# Refining an antibody against a LacI family regulator

The target was a LacI family transcriptional regulator from Hoeflea, possibly a single domain of it.

Target sequence: MVSWLELLRAEVAKANVTQVADAIGYARTSVSLALNGKYCGSTDNLAAAVLRTYSDRVACPFLGSPLTRTDCEDYRRQAIPQSNAQALRHWRACRSCVHNLAGSPSAGGPKDA

The binder was an antibody Fv.

Starting sequences: VH: QVQLVQSGAEVKKPGASVKVSCKASGYYFTDDAIHWVRQAPGQGLEWIGKIWPLFDETHFNQKFEDRATLTVDRSTSTVYMELSSLRSEDTAVYYCAKNQYLSLDYWGQGTTVTVSS VL: DIQMTQSPSSLSASVGDRVTITCRTSGNIDYGLAWYQQKPGKAPKLLIYNTDELADAVPSRFSGSGSGTDYTLTISSLQPEDFATYYCQHSDLYLWTFGGGTKVEIK

A model of the two together, with the target as the first chain:
Amino acid sequence: MVSWLELLRAEVAKANVTQVADAIGYARTSVSLALNGKYCGSTDNLAAAVLRTYSDRVACPFLGSPLTRTDCEDYRRQAIPQSNAQALRHWRACRSCVHNLAGSPSAGGPKDA
Amino acid sequence: QVQLVQSGAEVKKPGASVKVSCKASGYYFTDDAIHWVRQAPGQGLEWIGKIWPLFDETHFNQKFEDRATLTVDRSTSTVYMELSSLRSEDTAVYYCAKNQYLSLDYWGQGTTVTVSS
Amino acid sequence: DIQMTQSPSSLSASVGDRVTITCRTSGNIDYGLAWYQQKPGKAPKLLIYNTDELADAVPSRFSGSGSGTDYTLTISSLQPEDFATYYCQHSDLYLWTFGGGTKVEIK
């Protein structure tokens, strides 16, 4: 698993300091100080917040990139895409994906068991 | 601009190991899996495996599973492929490539590994 | 596991010719197929992903099509820079497999 600080840097780079701070429940200045190695005191609570927010990720074999579990669930549970071939192929991949099959017997679209 | 830059050519004896590096730039390194693919002289492409740099998670072609190792140095945005117990049939050009969907959109320049006695 | 058979293994063509390359799979694939171009001494270059989507900066003379077990790459009017070896590629999400390649040579 990547370190909490590596994870924090990656997420800020994708978005911005303000958005990440809001997501983990910290002040923007606290996150900025941590990124610059100037955070006063222990980083344990900040690190825990970063890990709680961002470590619940899955390796999506269709995208080739990580997703949050929430985004993965959204892809799995969406209705059959009607006008986007790539979205349709993603939907199909989710039907047989290990992340869908574990404890989730959904089949053939939005229908729940 | 996405770039994958690989380490230089290697000459090895049978039974040795080789470690090839692949340094990535131009994108967020932990966003995409990195694959390794080889090509023996005059032959086609053969998939070795992939690694997700965020997780250090790996998947391999069963053929290589017991001899290949993929690792990551996130601080330098570099992936390493190590192949042990080399044989002459491991002589090939080894490529790293970036994952995009179920395809490989950017490739390194290749690293020639020659295994000869 | 899905096996990939490309045909022909080689062909000769002239500039301006329409070239069709076939990739046949041993069973139905549901996630699409990719095509790559490789010139001697160079790394492969992605041409087509998701069966029929052109990769960035790929000329529109390249097109892909297919479904089930039969997939094609078409070059509508062959150019001098298109003489190369072409590979199809599939993944079942976990295993990645390339076809054997098709060499397109100058006639």

All structures and binding effects here were computed, and none was measured. Numbering runs sequentially along each chain. Binder positions are marked VH or VL, and unmarked residues belong to the target.

The starting site centred on the target's strands and loop from R57 to P66, covered mainly by CDR-H2 and CDR-H3. VL reached the helical residues R89, R92 and A93. The starting Fv served as the first working design, which was replaced whenever a variant outranked it.

## Variant 1

The changes were Y to K at VH position 101 and Y to W at VL position 31. VH Y101 had contacted F62, L63 and Q86, while VL Y31 had touched R92, A93 and S96.

The pair was predicted to bind worse. No reliable pose emerged, though lysine plausibly suited the nonpolar F62 and L63 poorly.

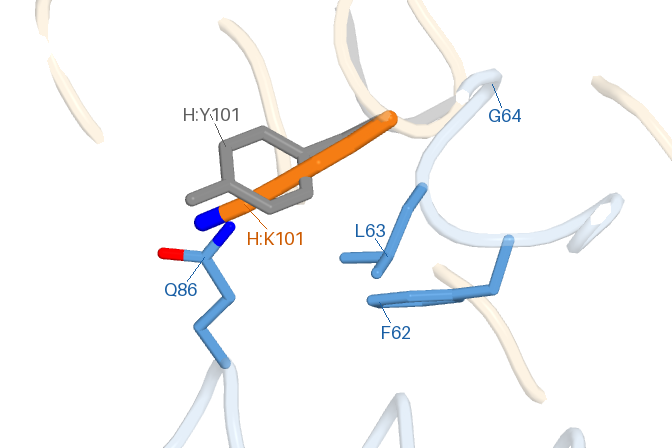
Y to K at VH position 101, overlaid on the earlier pose near F62, L63 and Q86, with the old side chain gray, the new one orange and the target blue. Dashes in these pictures mark polar contacts in a single prediction; some don't hold up in repeat predictions, and the text doesn't count them.

## Variant 2

D became L at VH position 56, and N became T at VL position 50. The aspartate had grazed M1, and the asparagine had contacted R89.

This variant was predicted to bind better and became the working design. VH L56 lay against D44 and A48, VL T50 added F62 and a hydrogen bond to Q86, and VH F55 gained L51 and R52. Removing a negative charge near D44 may have helped.

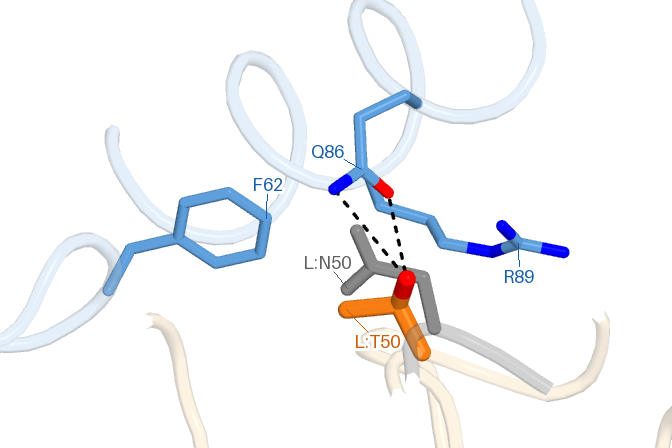
N to T at VL position 50, near F62, Q86 and R89.

## Variant 3

VH took W to F at position 52 and Y to I at 101, and VL took T to Q at 50. VH W52 had touched A59 to P61, G64 and S65; VH Y101, F62 and L63; and VL T50, F62, Q86 and R89.

Predicted binding improved, so all three were kept. VH F52 covered less target, VH I101 added Q86, and VL Q50 made another hydrogen bond to R89. Glutamine's longer polar reach may have suited that arginine.

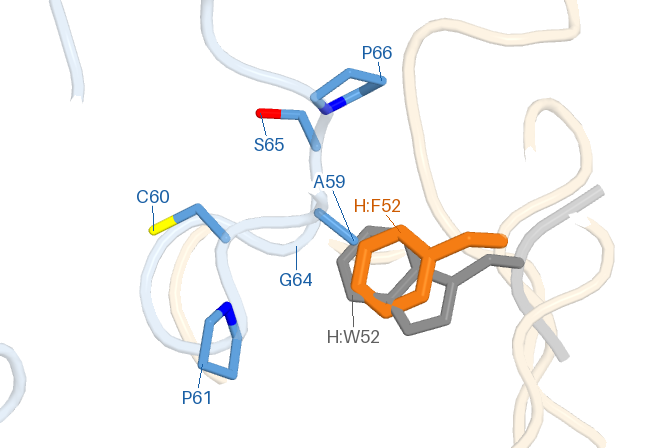
W to F at VH position 52, near A59, P61, G64 and S65.

## Variant 4

In VH, F became I at position 55 and L became A at 102. The phenylalanine had spread over L51, R52, R57 to A59 and P66, and the leucine had rested on F62.

The result was predicted to bind far worse. VH I55 retained only V58 and A59, and VH A102 scarcely reached F62. Both smaller side chains probably buried too little surface.

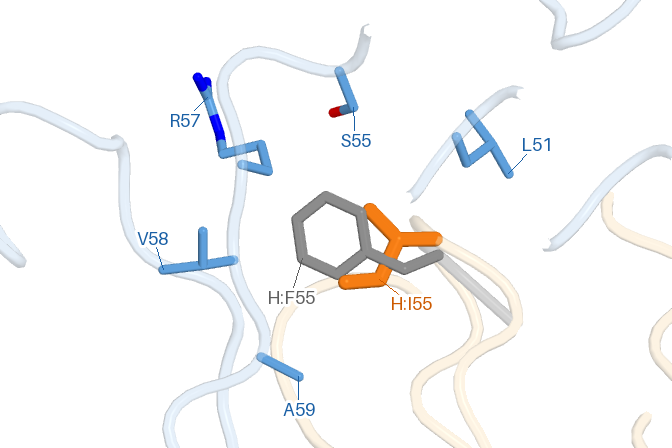
F to I at VH position 55, near L51, R57, V58 and A59.

## Variant 5

This combined F to Y at VH position 52, L to M at VH 54, I to V at VH 101 and G to Y at VL 32. The old residues had touched, respectively, A59, G64 and S65; M1, L51, R57 and P66; F62, L63 and Q86; and, faintly, R89.

Modelled binding was far worse. VH Y52 lost S65, VH M54 lost L51, and VH V101 kept only F62. VL Y32 gained hydrogen bonds but may have displaced VL Y31, which left R92 and A93.

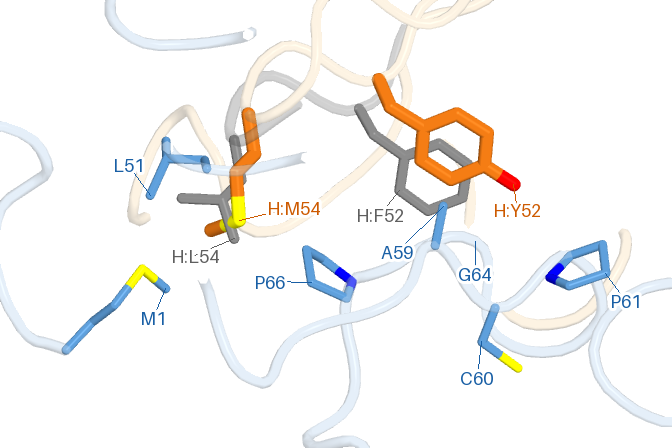
F to Y at VH position 52 and L to M at 54, near L51, A59, G64 and P66.

## Variant 6

VH received F to D at position 55 and I to V at 101, and VL received Y to N at 31 and Y to F at 49. VH F55 had covered L51 and the R57 to A59 strand, VH I101 the F62 loop, and VL Y31 the R89 helix. Framework VL Y49 had brushed Q86.

The variant was predicted to bind far worse and had no dependable pose. Shrinking several packing residues together was a likely cause.

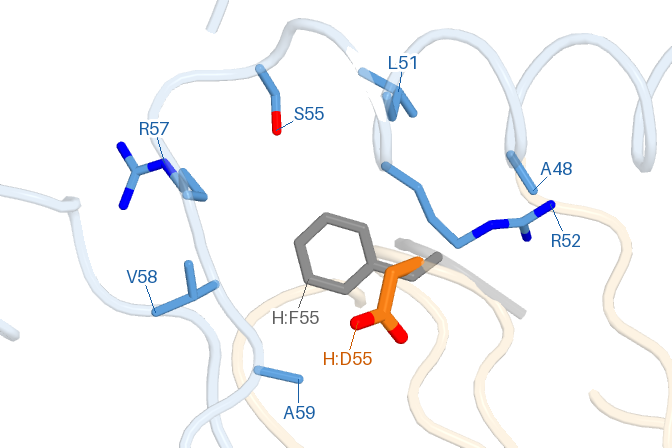
F to D at VH position 55, overlaid on the earlier pose near L51, R52, V58 and A59.

## Variant 7

The VH changes were E to V at position 57, N to K at 99 and I to Q at 101. The old residues had touched A59 lightly, G64, and F62, L63 and Q86, respectively.

Binding was again predicted to be far worse. The pose was uncertain, but long polar side chains may have fitted badly around L63 and G64.

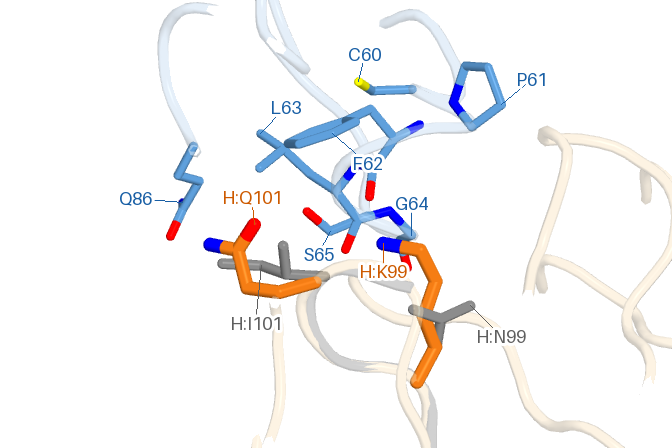
I to Q at VH position 101 and N to K at 99, overlaid on the earlier pose near F62, L63 and G64.

## Variant 8

VH took L to R at position 56 and I to L at 101, and VL took T to K at 51 and Y to L at 94. VH L56 had met D44, N45 and A48, and VH I101 had met F62, L63 and Q86. VL T51 had skimmed R89, and VL Y94 had lain on P61.

The prediction was for far worse binding. The pose moved, VH L101 lost Q86 and its backbone hydrogen bond to L63, and the other new residues made no lasting contact. Repulsion between VL K51 and R89 may have contributed.

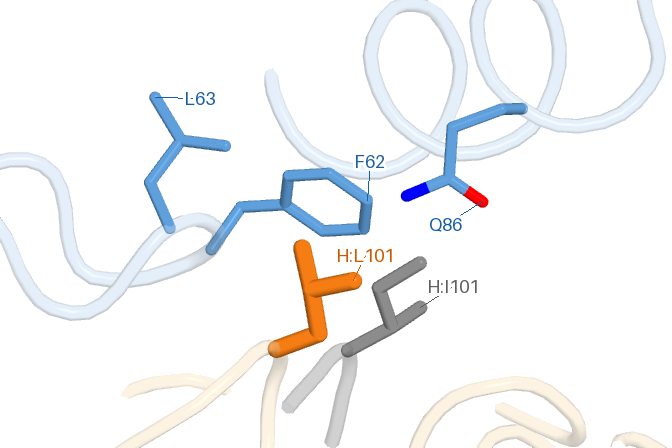
I to L at VH position 101, near F62, L63 and Q86.

## Variant 9

VH received Y to T at position 28, D to H at 32 and E to Y at 57, alongside L to I at VL position 33. VH D32 had grazed G64 and S65, and VH E57 had grazed A59. The others had no steady contact.

Predicted to bind better, this became the working design. VH Y57 spanned R52, A59 and G108 to P110. As the only change making new contacts, its broad ring was the likeliest contributor, though it was not tested alone.

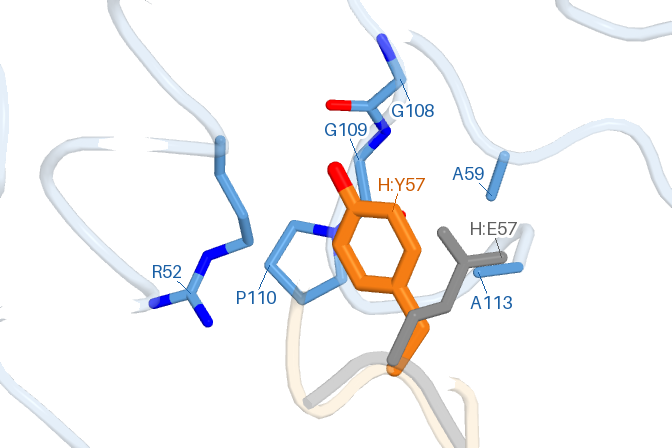
E to Y at VH position 57, near R52, A59 and G108 to P110.

## Variant 10

L became S at VH position 56, and T became D at VL position 51. The leucine had sat against N45 and A48, and the threonine just within reach of R89.

The pair was predicted to bind worse. VL D51 formed a salt bridge with R89, but the pose shifted, VH S56 left the helix, and VH F55 lost R52. Lost packing seemingly outweighed the charge pair.

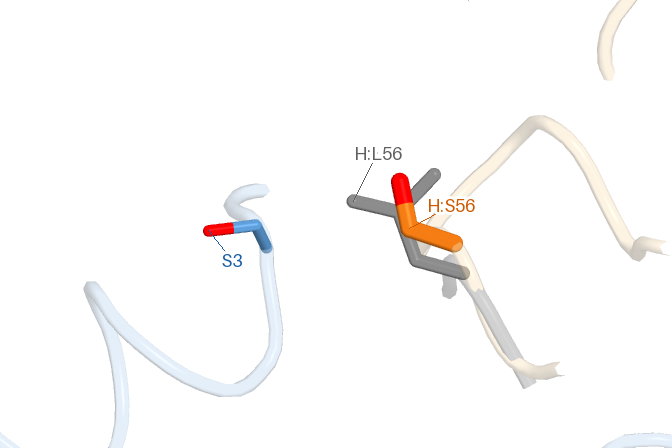
L to S at VH position 56, near S3.

## Variant 11

VL took Y to F at position 31, G to L at 32, Y to G at 49 and L to Y at 93. VL Y31 had contacted R92 and A93, and VL L93 had contacted P61, F62 and A93. VL G32 and VL Y49 had brushed R89 and Q86, respectively.

Computed binding was worse. VL Y93 found no new partners, VL F31 and VL G49 made no steady contact, and VL L32 added little. CDR-H3 lost backbone hydrogen bonds to F62 and L63, suggesting an unsettled fit.

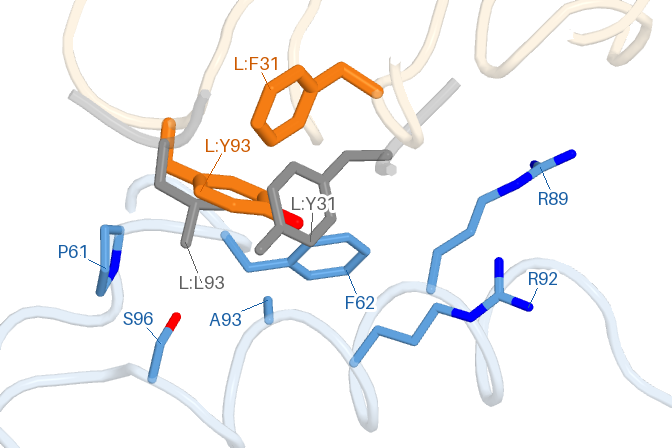
L to Y at VL position 93 and Y to F at 31, near P61, F62, R92 and A93.

## Variant 12

In VL, G became K at position 32 and Y became V at 49. The old residues had only skimmed R89 and Q86, respectively.

This was predicted to bind far worse, with no trustworthy pose. Lysine may have crowded or repelled R89, or either change may have disturbed the antibody's own shape.

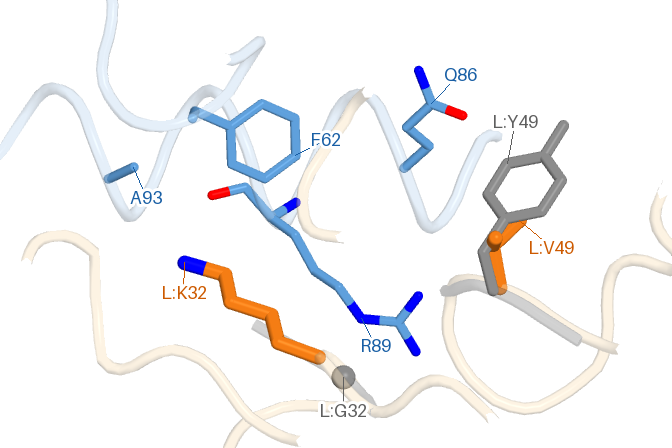
G to K at VL position 32 and Y to V at 49, overlaid on the earlier pose near Q86 and R89.

## Variant 13

The changes were L to Y at VH position 56, I to L at VH 101 and Y to R at VL 31. The old residues had met, respectively, N45 and A48; F62, L63 and Q86; and R92 and A93.

Far worse binding was predicted. VH L101 preserved the contacts, while VL R31 traded R92 for a hydrogen bond to S96. VH Y56 touched D44, A47 and A48, and its bulk perhaps pushed VH F55 off R52.

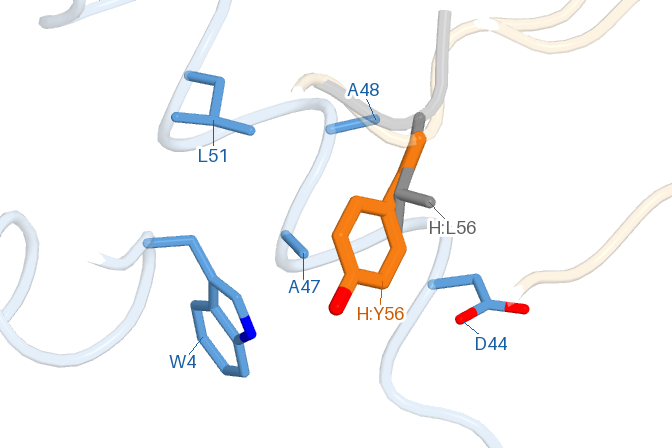
L to Y at VH position 56, near D44, A47 and A48.

## Variant 14

T became L at VH position 30, while VL took Y to F at 31 and L to F at 93. VH T30 had grazed P66, VL Y31 had touched R92 and A93, and VL L93 had touched P61, F62 and A93.

The variant was predicted to bind worse. VH L30 made no steady contact, VL F31 kept only A93, and VL F93 gained nothing. VL Q50 also lost a hydrogen bond to R89, so weaker contact with that helix was a possible cause.

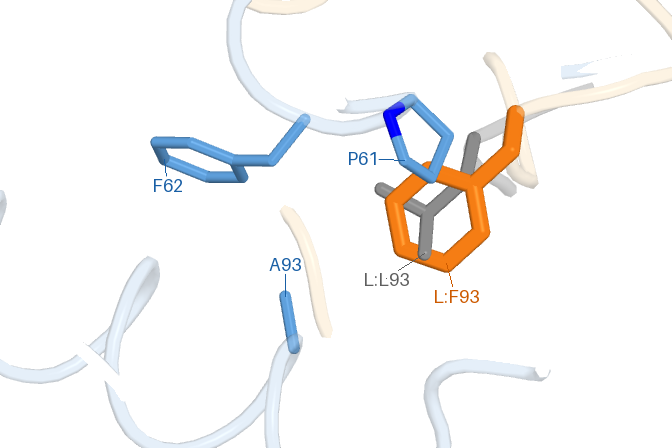
L to F at VL position 93, near P61, F62 and A93.

## Variant 15

In VH, F became L at position 52 and Q became K at 100. The phenylalanine had covered A59, G64 and S65, and the glutamine had brushed L63.

The pair was predicted to bind better and was carried forward. VH L52 touched only A59, and VH K100 had no steady partner. VL Y31 gained F62, but CDR-H3 lost backbone hydrogen bonds, so the contacts did not explain the improvement.

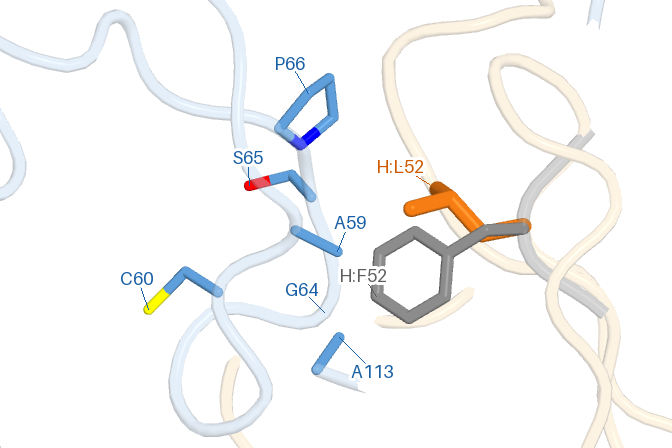
F to L at VH position 52, near A59, G64 and S65.

## Variant 16

VH took L to Y at position 52, Y to D at 57 and I to L at 101, and VL took Y to F at 31. VH L52 had touched A59, and VH Y57 had spanned R52, A59, G108 and D112. VH I101 had met F62 and L63, and VL Y31 had met F62, R89 and A93.

Predicted binding was far worse. VH Y52 and VH L101 gained contacts, and VL F31 exchanged F62 for R92. VH D57 made only a salt bridge to R52, and framework VH R74 lost its own with D44. Losing the ring at VH 57 may have mattered most.

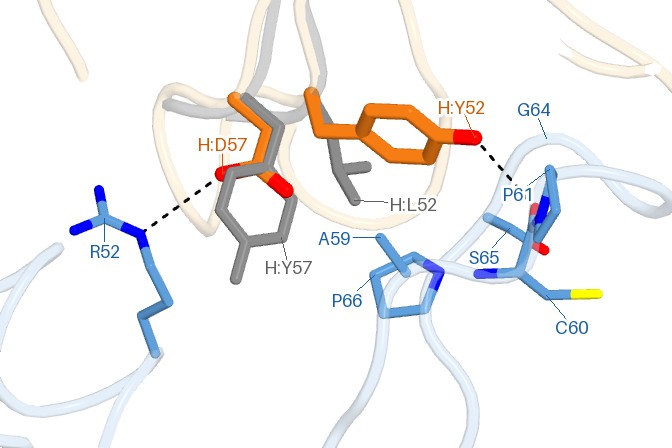
Y to D at VH position 57 and L to Y at 52, near R52, A59 and G64.

## What the target wants

Variant 15 was the best overall, carrying the changes from variants 2, 3 and 9 as well as its own. It was predicted to bind far better than the start, with a confidently modelled interface.

Final sequences: VH: QVQLVQSGAEVKKPGASVKVSCKASGYTFTDHAIHWVRQAPGQGLEWIGKILPLFLYTHFNQKFEDRATLTVDRSTSTVYMELSSLRSEDTAVYYCAKNKILSLDYWGQGTTVTVSS VL: DIQMTQSPSSLSASVGDRVTITCRTSGNIDYGIAWYQQKPGKAPKLLIYQTDELADAVPSRFSGSGSGTDYTLTISSLQPEDFATYYCQHSDLYLWTFGGGTKVEIK

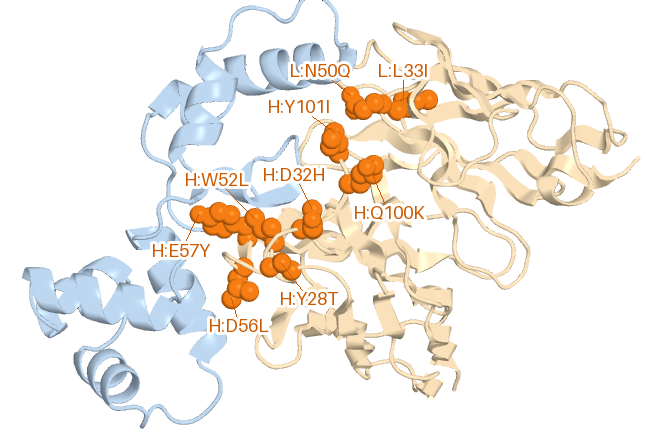
The final complex, with the target pale blue, the binder pale orange and the changed side chains as orange spheres.

Changes always came in groups, so preferences at single positions remain inferences. In CDR-H2, the predictions favored phenylalanine at VH 55 over L51 and the adjoining strand, tyrosine at VH 57 toward R52 and G108, and leucine at VH 52, 54 and 56. Against F62 and L63, they favored nonpolar VH I101 and VH L102. Along the R89 helix, they favored aromatic VL Y31, hydrogen-bonding VL Q50 and aliphatic VL L93.

The predictions argued against tyrosine at VH 52, shrinking VH F55, enlarging VL G32, adding positive charge near R89, and trading packing for a salt bridge. Even conservative replacements of VH I101 or VL Y31 appeared only in variants predicted to bind worse.